# Editing a nanobody against a helical Rho N-terminal domain protein

A methionine sits at the heart of this site, on a helical face where hydrophobic side chains run between glutamates and a lysine. The target is a Rho termination factor-like N-terminal domain-containing protein from Pseudanabaena sp. PCC 7367, and the binder is a nanobody. Nothing here was measured: all structures and binding effects are computational predictions.

Target sequence: MAEIKHYREFLLNQEREVFLAGMRGQIPLEQAMHQLAETKSALASLRDRLVMLNIRQLKQLAVGSGIRYYSRLRKAELIEALAG

Starting nanobody: QVQLVESGGGLVQAGGSLRLSCAASGYTDSIDIVGWFRQAPGKEREGVAAMDLDKGLTLYADSVKGRFTISRDKGKNTVYLQMDSLKPEDTATYYCAAILIYRGGRIREQWGQGTQVTVSS

Predicted structure:
Amino acid sequence: MAEIKHYREFLLNQEREVFLAGMRGQIPLEQAMHQLAETKSALASLRDRLVMLNIRQLKQLAVGSGIRYYSRLRKAELIEALAG
Amino acid sequence: QVQLVESGGGLVQAGGSLRLSCAASGYTDSIDIVGWFRQAPGKEREGVAAMDLDKGLTLYADSVKGRFTISRDKGKNTVYLQMDSLKPEDTATYYCAAILIYRGGRIREQWGQGTQVTVSS
């Protein structure tokens, strides 16, 4: 994902697809619960995951998210802008 | 810490109804998903119903659709399984399980001790 908005949208779509698969009986319910949990965990940890990225990766995400003046921001400021 | 306690099991005739309760205590704000599972002797555990507490969305095993309903009472931190039109095949130990998702994305899974449901013909 080149921008945070697209990564978040990807996770939300994955959440929907897992739910539908469980509702249709295509995967066992316990598997659906665990996959939903992993997707929800990724959504909840998005800020913490941004902390794990290097400055180059964060700037790439900032470009994709339309953040202005991103080249002047420090890592912490980039993370705040991307997670907000 | 979260503790889960199931109740409401018992002996019932086929065609009857039971309502199971899963009462959560402790730090319950992190509970995101609750599920009901069952295990009969000599069989693998199977999921019965689940609820995404944030969105209110529900899932059911095909074998119980139209007969079982998962619901919650937000004020009591309790999730229910209403079991109607019970069949002898529904006989099992029923467990509730909660998936907790904390800030930062850490996942914990908690299980209750189980409650017995026996459906006689």
């Amino acid at each position: 994902m080149a921008e945070i908005k697209h990564y978040r949208e990807f996770l939300l779509n994955q959440e929907r697809e897992v739910f539908l698969a469980g509702m249709r009986g295509q995967i066992p319910l316990e598997q659906a619960m665990h996959q939903l949990a992993e997707t929800k965990s990724a959504l909840a940890s998005l800020r913490d995951r941004l902390v794990m990225l290097n400055i180059r990766q964060l700037k790439q995400l900032a470009v994709g998210s339309g953040i202005r003046y991103y080249s002047r921001l420090r890592k912490a400021e980039l993370i705040e802008a991307l997670a907000g | 810490q979260v503790q889960l306690v199931e109740s409401g099991g018992g002996l019932v005739q086929a065609g009857g109804s039971l309502r199971l309760s899963c009462a959560a205590s402790g730090y319950t704000d992190s509970i995101d998903i609750v599920g009901w599972f069952r295990q009969a002797p000599g069989k693998e555990r199977e999921g019965v119903a689940a609820m995404d507490l944030d969105k209110g969305l529900t899932l059911y095993a095909d074998s119980v659709k139209g007969r079982f309903t998962i619901s919650r009472d937000k004020g009591k931190n309790t999730v229910y399984l209403q079991m109607d039109s019970l069949k002898p095949e529904d006989t099992a130990t029923y467990y509730c399980a909660a998936i907790l998702i904390y800030r930062g994305g850490r996942i914990r899974e908690q299980w209750g001790q189980g409650t017995q449901v026996t459906v006689s013909s």

Numbering runs sequentially along each chain, not by an antibody scheme. Residues belong to the nanobody unless identified as the target's. Each step was made on the current lead, initially the starting design, and compared with it.

## Step 1: Leu57→Pro + Gly105→Tyr

Leu57 in CDR2 lay against target Phe19, while Gly105 in CDR3 hydrogen-bonded through its backbone to target Ser41. With both replaced, predicted binding was far weaker, and no reliable pose emerged. Proline may have distorted CDR2, or tyrosine may have crowded the target helix.

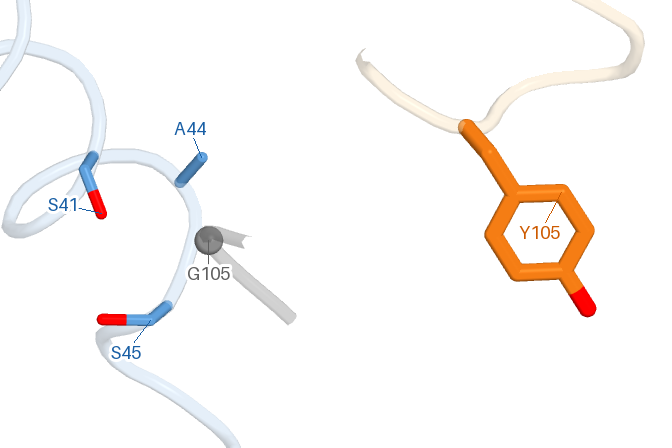
Gly105→Tyr, laid onto the lead's pose near target Ser41, Ala44 and Ser45, with the old side chain gray, the new one orange and target residues blue. Only one of the repeated predictions is pictured each time, with dashes for its possible hydrogen bonds; the description keeps to bonds found in a majority of the models.

## Step 2: Asp52→Asn + Lys55→Glu

In CDR2, Asp52 formed a salt bridge with target Lys40 and Lys55 formed one with target Glu15, although each also lay near a like charge. These edits were predicted to diminish binding sharply, leaving the pose uncertain. They probably sacrificed both bridges while putting an acid beside the target's glutamate.

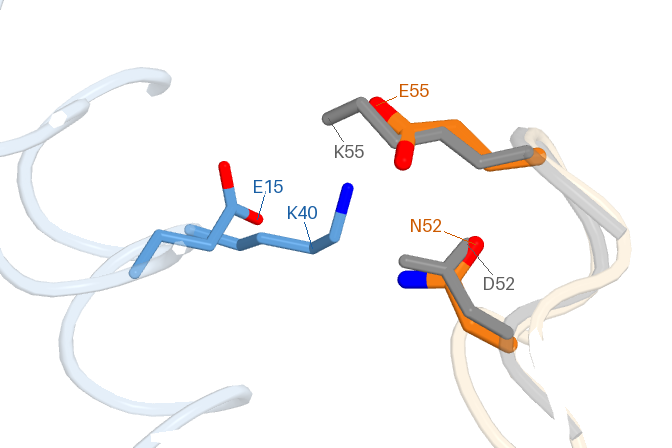
Asp52→Asn + Lys55→Glu, with target Glu15 and Lys40.

## Step 3: Asp32→Glu + Gly105→Thr

Asp32 in CDR1 only grazed target Lys40, and Gly105 offered its backbone bond to target Ser41. Predicted binding was essentially unchanged, so the lead stayed. Glu32 remained peripheral, while Thr105 kept the bond and added contact with target Ser41 and Ser45. Position 105 apparently had room for a small side chain.

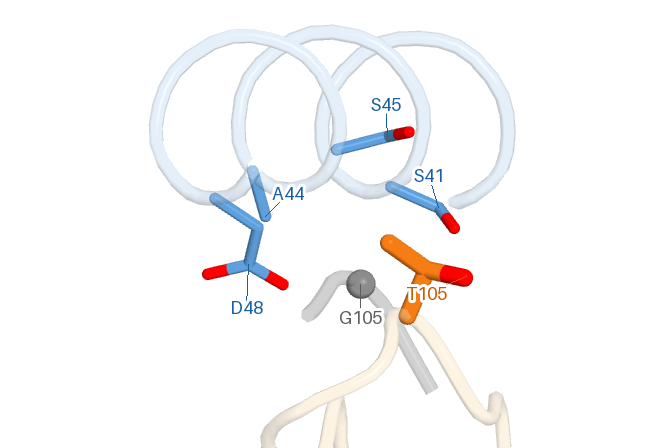
Gly105→Thr, with target Ser41, Ala44, Ser45 and Asp48.

## Step 4: Asp52→Glu + Gly105→Tyr

This step lengthened the acid paired with target Lys40 and put a ring on the glycine beside target Ser41. The variant was a poorer predicted binder and could not be placed with confidence. The charge was preserved, so the extra reach at 52 or the bulk at 105 was the likelier problem.

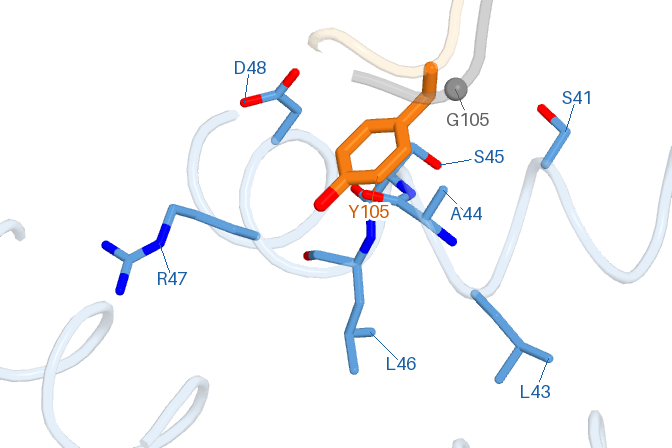
Gly105→Tyr, laid onto the lead's pose beside the target stretch from Ser41 to Asp48.

## Step 5: Ile33→Glu + Val34→Ser

Ile33 in CDR1 contacted target Met33, Leu36, Ala37 and Lys40, whereas Val34 just brushed the methionine. The polar replacements were expected to reduce affinity greatly, and gave no dependable pose. Burying a carboxylate against this largely hydrophobic patch would be costly even with a lysine nearby, though the serine may also have contributed.

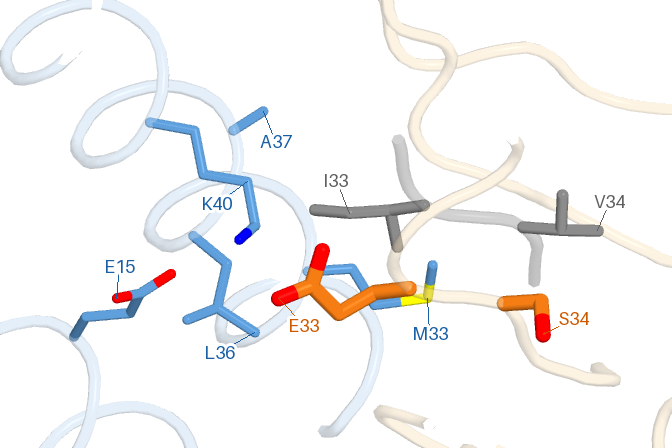
Ile33→Glu + Val34→Ser, with target Met33, Leu36, Ala37 and Lys40.

## Step 6: Tyr102→Trp + Gly105→Tyr

Both edits enlarged CDR3, where Tyr102 skimmed target Ala44 and Gly105 bonded to target Ser41. The combination was computed to be highly unfavorable, with no settled pose. Tyr105 had now accompanied losses with three different partners, while threonine had been tolerated. That suggested a size limit, although tyrosine was never tested alone.

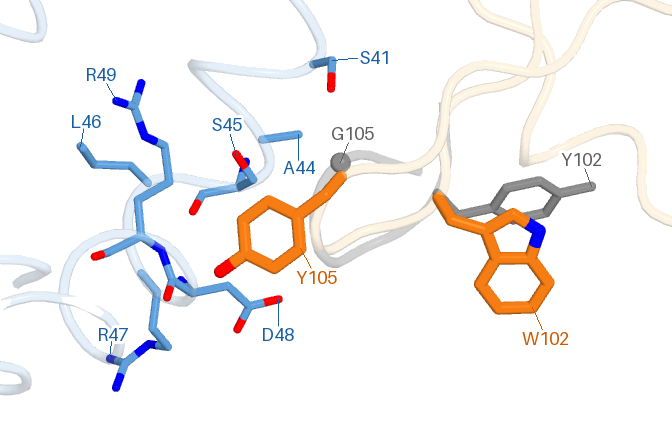
Tyr102→Trp + Gly105→Tyr, laid onto the lead's pose near target Ser41, Ala44, Ser45 and Asp48.

## Step 7: Val34→Tyr + Glu109→Lys

Val34 had minimal contact with target Met33. Glu109 in CDR3 hydrogen-bonded to target His34 but sat close to the like charge of target Glu30. Predicted binding was stronger, and this variant became the current lead.

Lys109 traded the hydrogen bond for a salt bridge with target Glu30, while Tyr34 stayed marginal. Elsewhere, Asp32 settled against target Lys40 and Asp52 against target Phe19, Asp54 came near target Glu15, and Ile33 lost target Ala37. Turning repulsion into attraction was the most plausible explanation, though the edits were not separated.

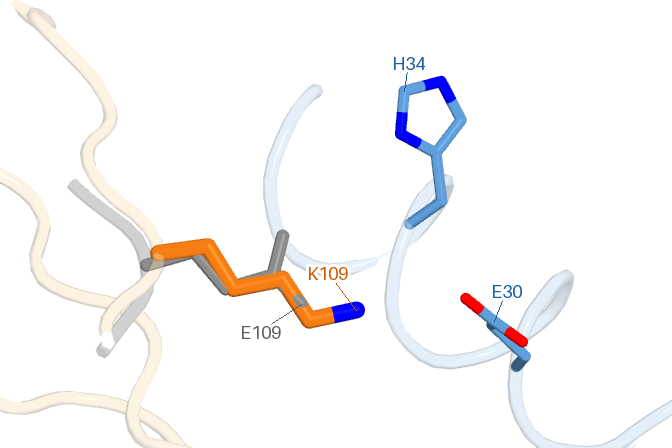
Glu109→Lys, with target Glu30 and His34.

## Step 8: Ile33→Leu + Thr58→Phe

In the current lead, Ile33 rested on target Met33 and Lys40, and Thr58 in CDR2 made no consistent target contact. This pair was expected to enhance affinity, and both edits were carried forward. Leu33 reached target Leu36, Ala37 and Lys40 while giving up the methionine, and Phe58 lightly touched target Met23. Leucine branches farther from the backbone and may have fitted the helix better, but the phenylalanine could share the credit.

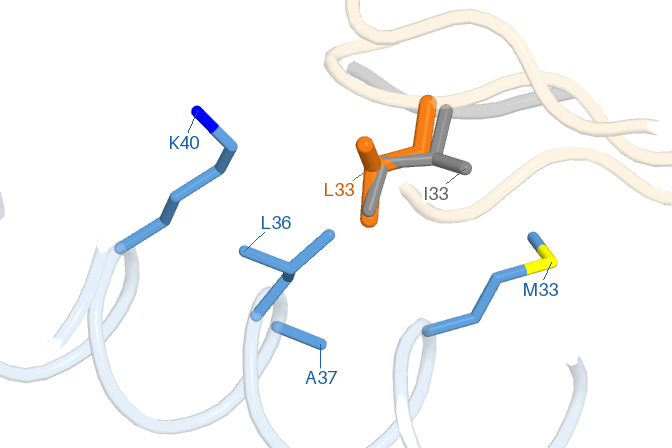
Ile33→Leu, with target Met33, Leu36, Ala37 and Lys40.

## Step 9: Tyr34→Val + Asp54→Glu

Tyr34, at the fringe of target Met33, went back to valine. Asp54 in CDR2 formed a salt bridge with target Lys40 and lay near target Glu15. The edits were computed to be about neutral and were not kept. Both new residues reproduced the old contacts. Unless opposing effects cancelled, the tyrosine mattered little, which pointed toward Lys109 as the useful edit in step 7.

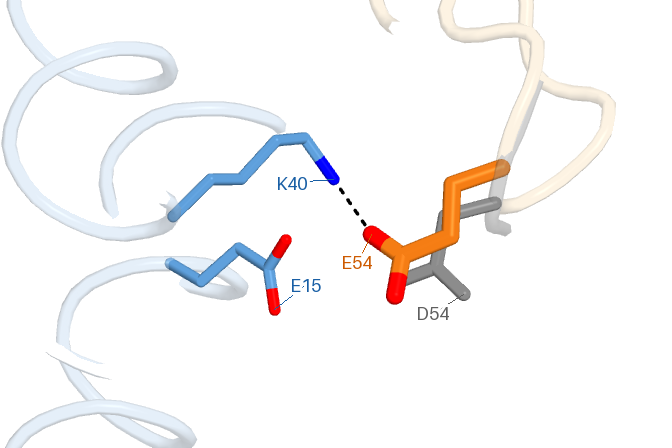
Asp54→Glu, with target Glu15 and Lys40.

## Step 10: Asp54→Glu + Leu59→Tyr

Asp54 paired with target Lys40, and Leu59 in CDR2 nestled among target Phe19, Gly22, Met23 and Leu29. The result was a much poorer predicted binder with an unresolved pose. Since Glu54 had just been tolerated, suspicion fell on Tyr59, whose ring and hydroxyl probably did not suit that hydrophobic hollow.

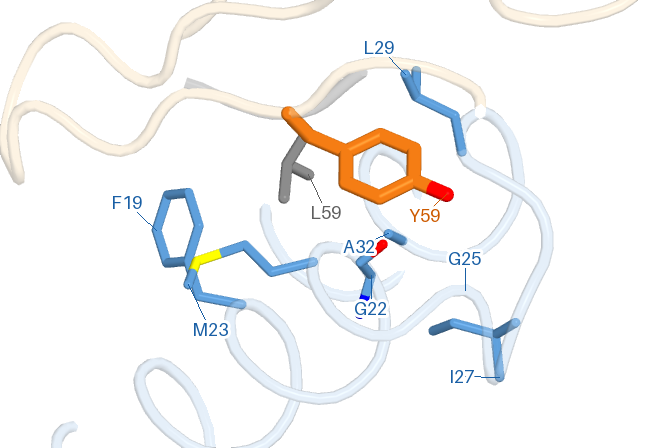
Leu59→Tyr, laid onto the lead's pose among target Phe19, Gly22, Met23 and Leu29.

## Step 11: Gly35→Ile + Leu57→Pro

Gly35 in CDR1 lay just within reach of target Met33, and Leu57 covered target Phe19. Changing them was predicted to diminish binding severely, and no trustworthy complex was obtained. Isoleucine may have filled space the methionine needed, while proline, as in step 1, could have disturbed CDR2.

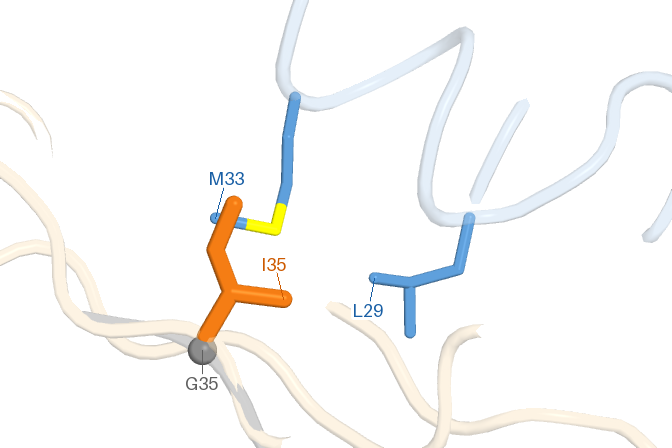
Gly35→Ile, laid onto the lead's pose near target Leu29 and Met33.

## Step 12: Leu33→Ile + Lys109→Leu

Leu33 contacted target Leu36, Ala37 and Lys40, while Lys109 only grazed target Glu30 in this lead's model. Predicted binding became much weaker, with no convincing pose. Isoleucine had supported a pose in earlier designs, so the loss of positive charge near the glutamate was a reasonable suspect. Still, the lysine's faint contact did not fully explain so large a drop.

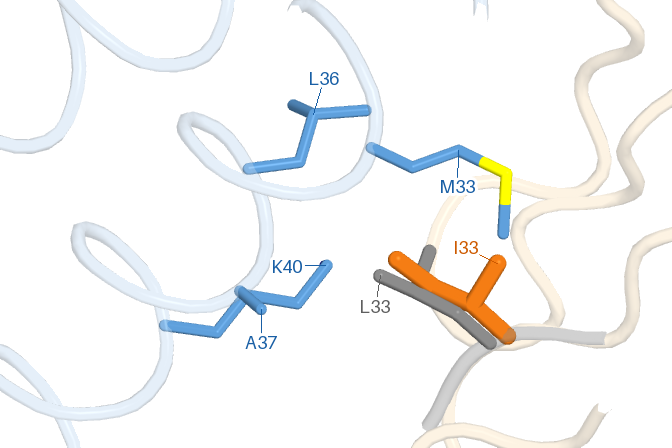
Leu33→Ile, with target Met33, Leu36, Ala37 and Lys40.

## Step 13: Ile99→Leu + Ile107→Leu

In CDR3, Ile99 pressed on target Met33 and Ala37, and Ile107 on target Ala37, Glu38 and Ser41. These conservative swaps were computed to be strongly unfavorable. A pose survived, but Leu99 lost the methionine, Leu107 lost the glutamate, and neighboring Ile101 slipped off target Ala37. Hydrophobicity alone seemed insufficient, and isoleucine's shape probably mattered at one or both positions.

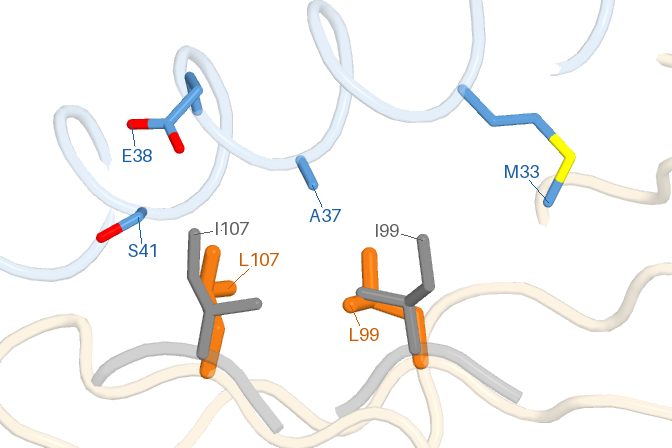
Ile99→Leu + Ile107→Leu, with target Met33, Ala37, Glu38 and Ser41.

## Step 14: Asp52→Asn + Leu59→Thr

Asp52 bridged to target Lys40 and touched target Phe19, while Leu59 filled the hollow between target Phe19, Gly22, Met23 and Leu29. The pair was expected to reduce affinity substantially, and the pose was indeterminate. Asparagine removed the charge, and threonine was likely too short and polar to replace the leucine.

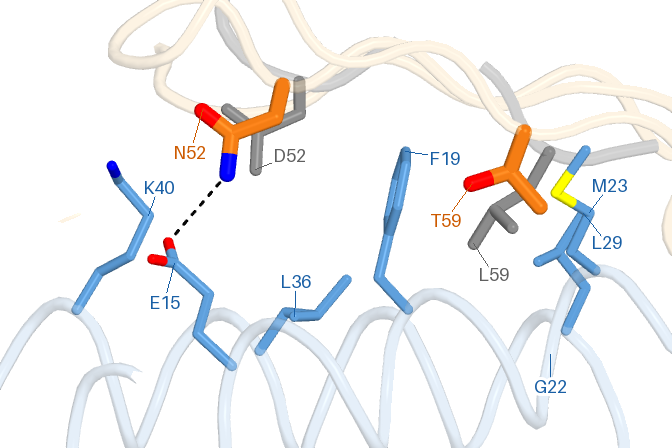
Asp52→Asn + Leu59→Thr, with target Phe19, Met23, Leu29 and Lys40.

## Step 15: Asp52→Lys + Leu57→Thr

Here the acid facing target Lys40, close to target Glu15, became a base, and the leucine on target Phe19 shrank. Predicted binding was again far weaker, without a credible pose. Any attraction to the glutamate was presumably outweighed by repulsion from the target's lysine, poorer coverage of its phenylalanine, or both.

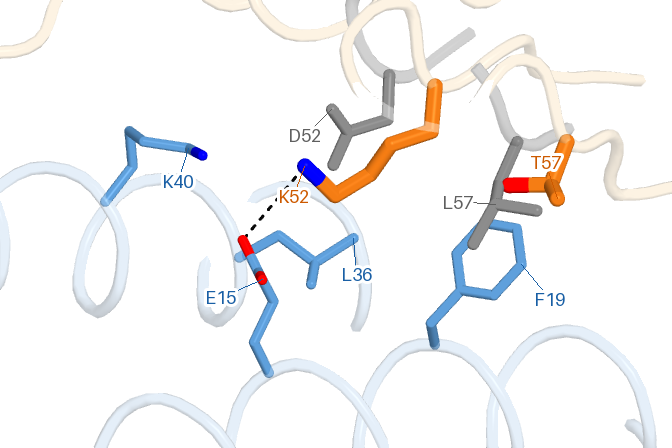
Asp52→Lys + Leu57→Thr, with target Glu15, Phe19, Leu36 and Lys40.

## Step 16: Ala50→Val + Leu100→Ala

Ala50 in CDR2 touched target Leu29 and Met33, whereas Leu100 in CDR3 had no persistent target contact. These edits were predicted to boost binding, and the variant took over as the current lead. Val50 kept the same partners, Ala100 made no steady contact, and Leu33 gained target Met33. Valine's extra methyl groups plausibly tightened the packing around the methionine, although an indirect effect of Ala100 on its loop could not be excluded.

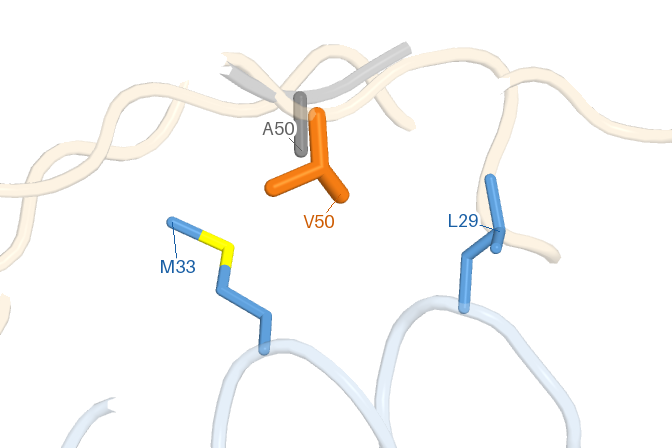
Ala50→Val, with target Leu29 and Met33.

## Step 17: Asp52→Asn + Asp54→His

Both aspartates formed salt bridges with target Lys40 while lying near target Glu15. Replacing them gave a far poorer predicted binder that could not be positioned reliably. Their attraction to the lysine apparently counted for more than their repulsion from the glutamate.

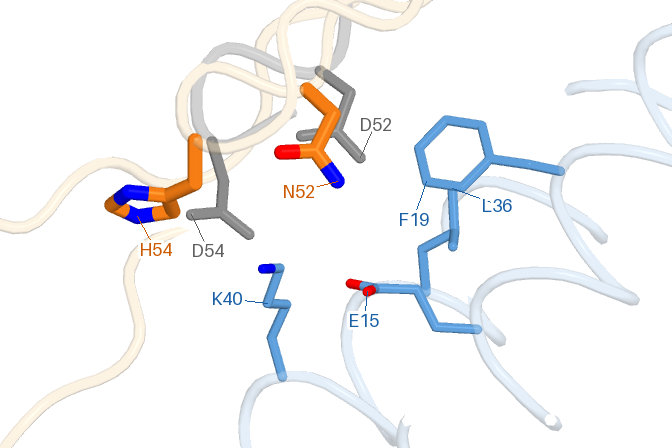
Asp52→Asn + Asp54→His, with target Glu15, Phe19, Leu36 and Lys40.

## Step 18: Gly35→Tyr + Ala97→Pro

Gly35 and Ala97, the latter at the base of CDR3, each made only glancing contact with target Met33. The edits were computed to be very unfavorable, and no clear pose was found. As in step 11, bulk at 35 may have obstructed the methionine, and proline could also have disrupted the strand entering CDR3.

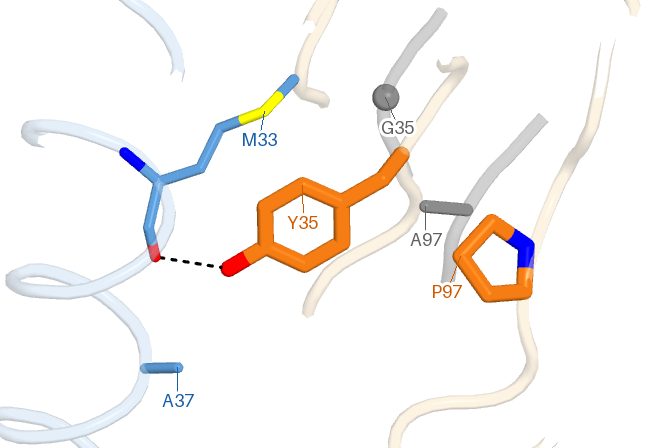
Gly35→Tyr + Ala97→Pro, with target Met33 and Ala37.

## The resulting design

The best design came from step 16 and carried Ile33→Leu + Val34→Tyr + Ala50→Val + Thr58→Phe + Leu100→Ala + Glu109→Lys. Its predicted binding was far stronger than that of the start, and its interface was modelled with confidence.

Final nanobody: QVQLVESGGGLVQAGGSLRLSCAASGYTDSIDLYGWFRQAPGKEREGVAVMDLDKGLFLYADSVKGRFTISRDKGKNTVYLQMDSLKPEDTATYYCAAIAIYRGGRIRKQWGQGTQVTVSS

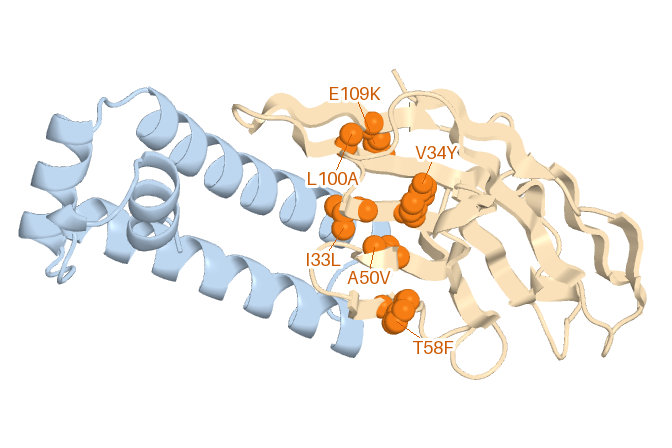
The final complex, with the target pale blue, the binder pale orange and the side chains that differ from the start as orange spheres.

## What this target wants

The predictions favored a close hydrophobic fit around target Met33, supplied by Leu33, Val50, Ile99 and framework Phe37. Ile101 and Ile107 continued that surface over target Ala37, while Leu57 and Leu59 covered the patch around target Phe19.

At the edges, they favored complementary charges: Asp52 and an acid at 54 for target Lys40, Lys55 for target Glu15, and Lys109 with framework Arg45 for target Glu30. Hydrogen bonds completed the modelled interface, from the backbones of Gly104 and Gly105 to target Ser45 and Ser41, and from Lys65 to the backbone of target Met23.

Because edits came in pairs, the cautions are inferences. The predictions argued against bulk at 35 or 105, charge at 33, replacing Asp52, Leu57 or Leu59, and swapping both Ile99 and Ile107 for leucine. They favored modest refinements of hydrophobic shape, with the opposite charge facing each of the site's key charged residues.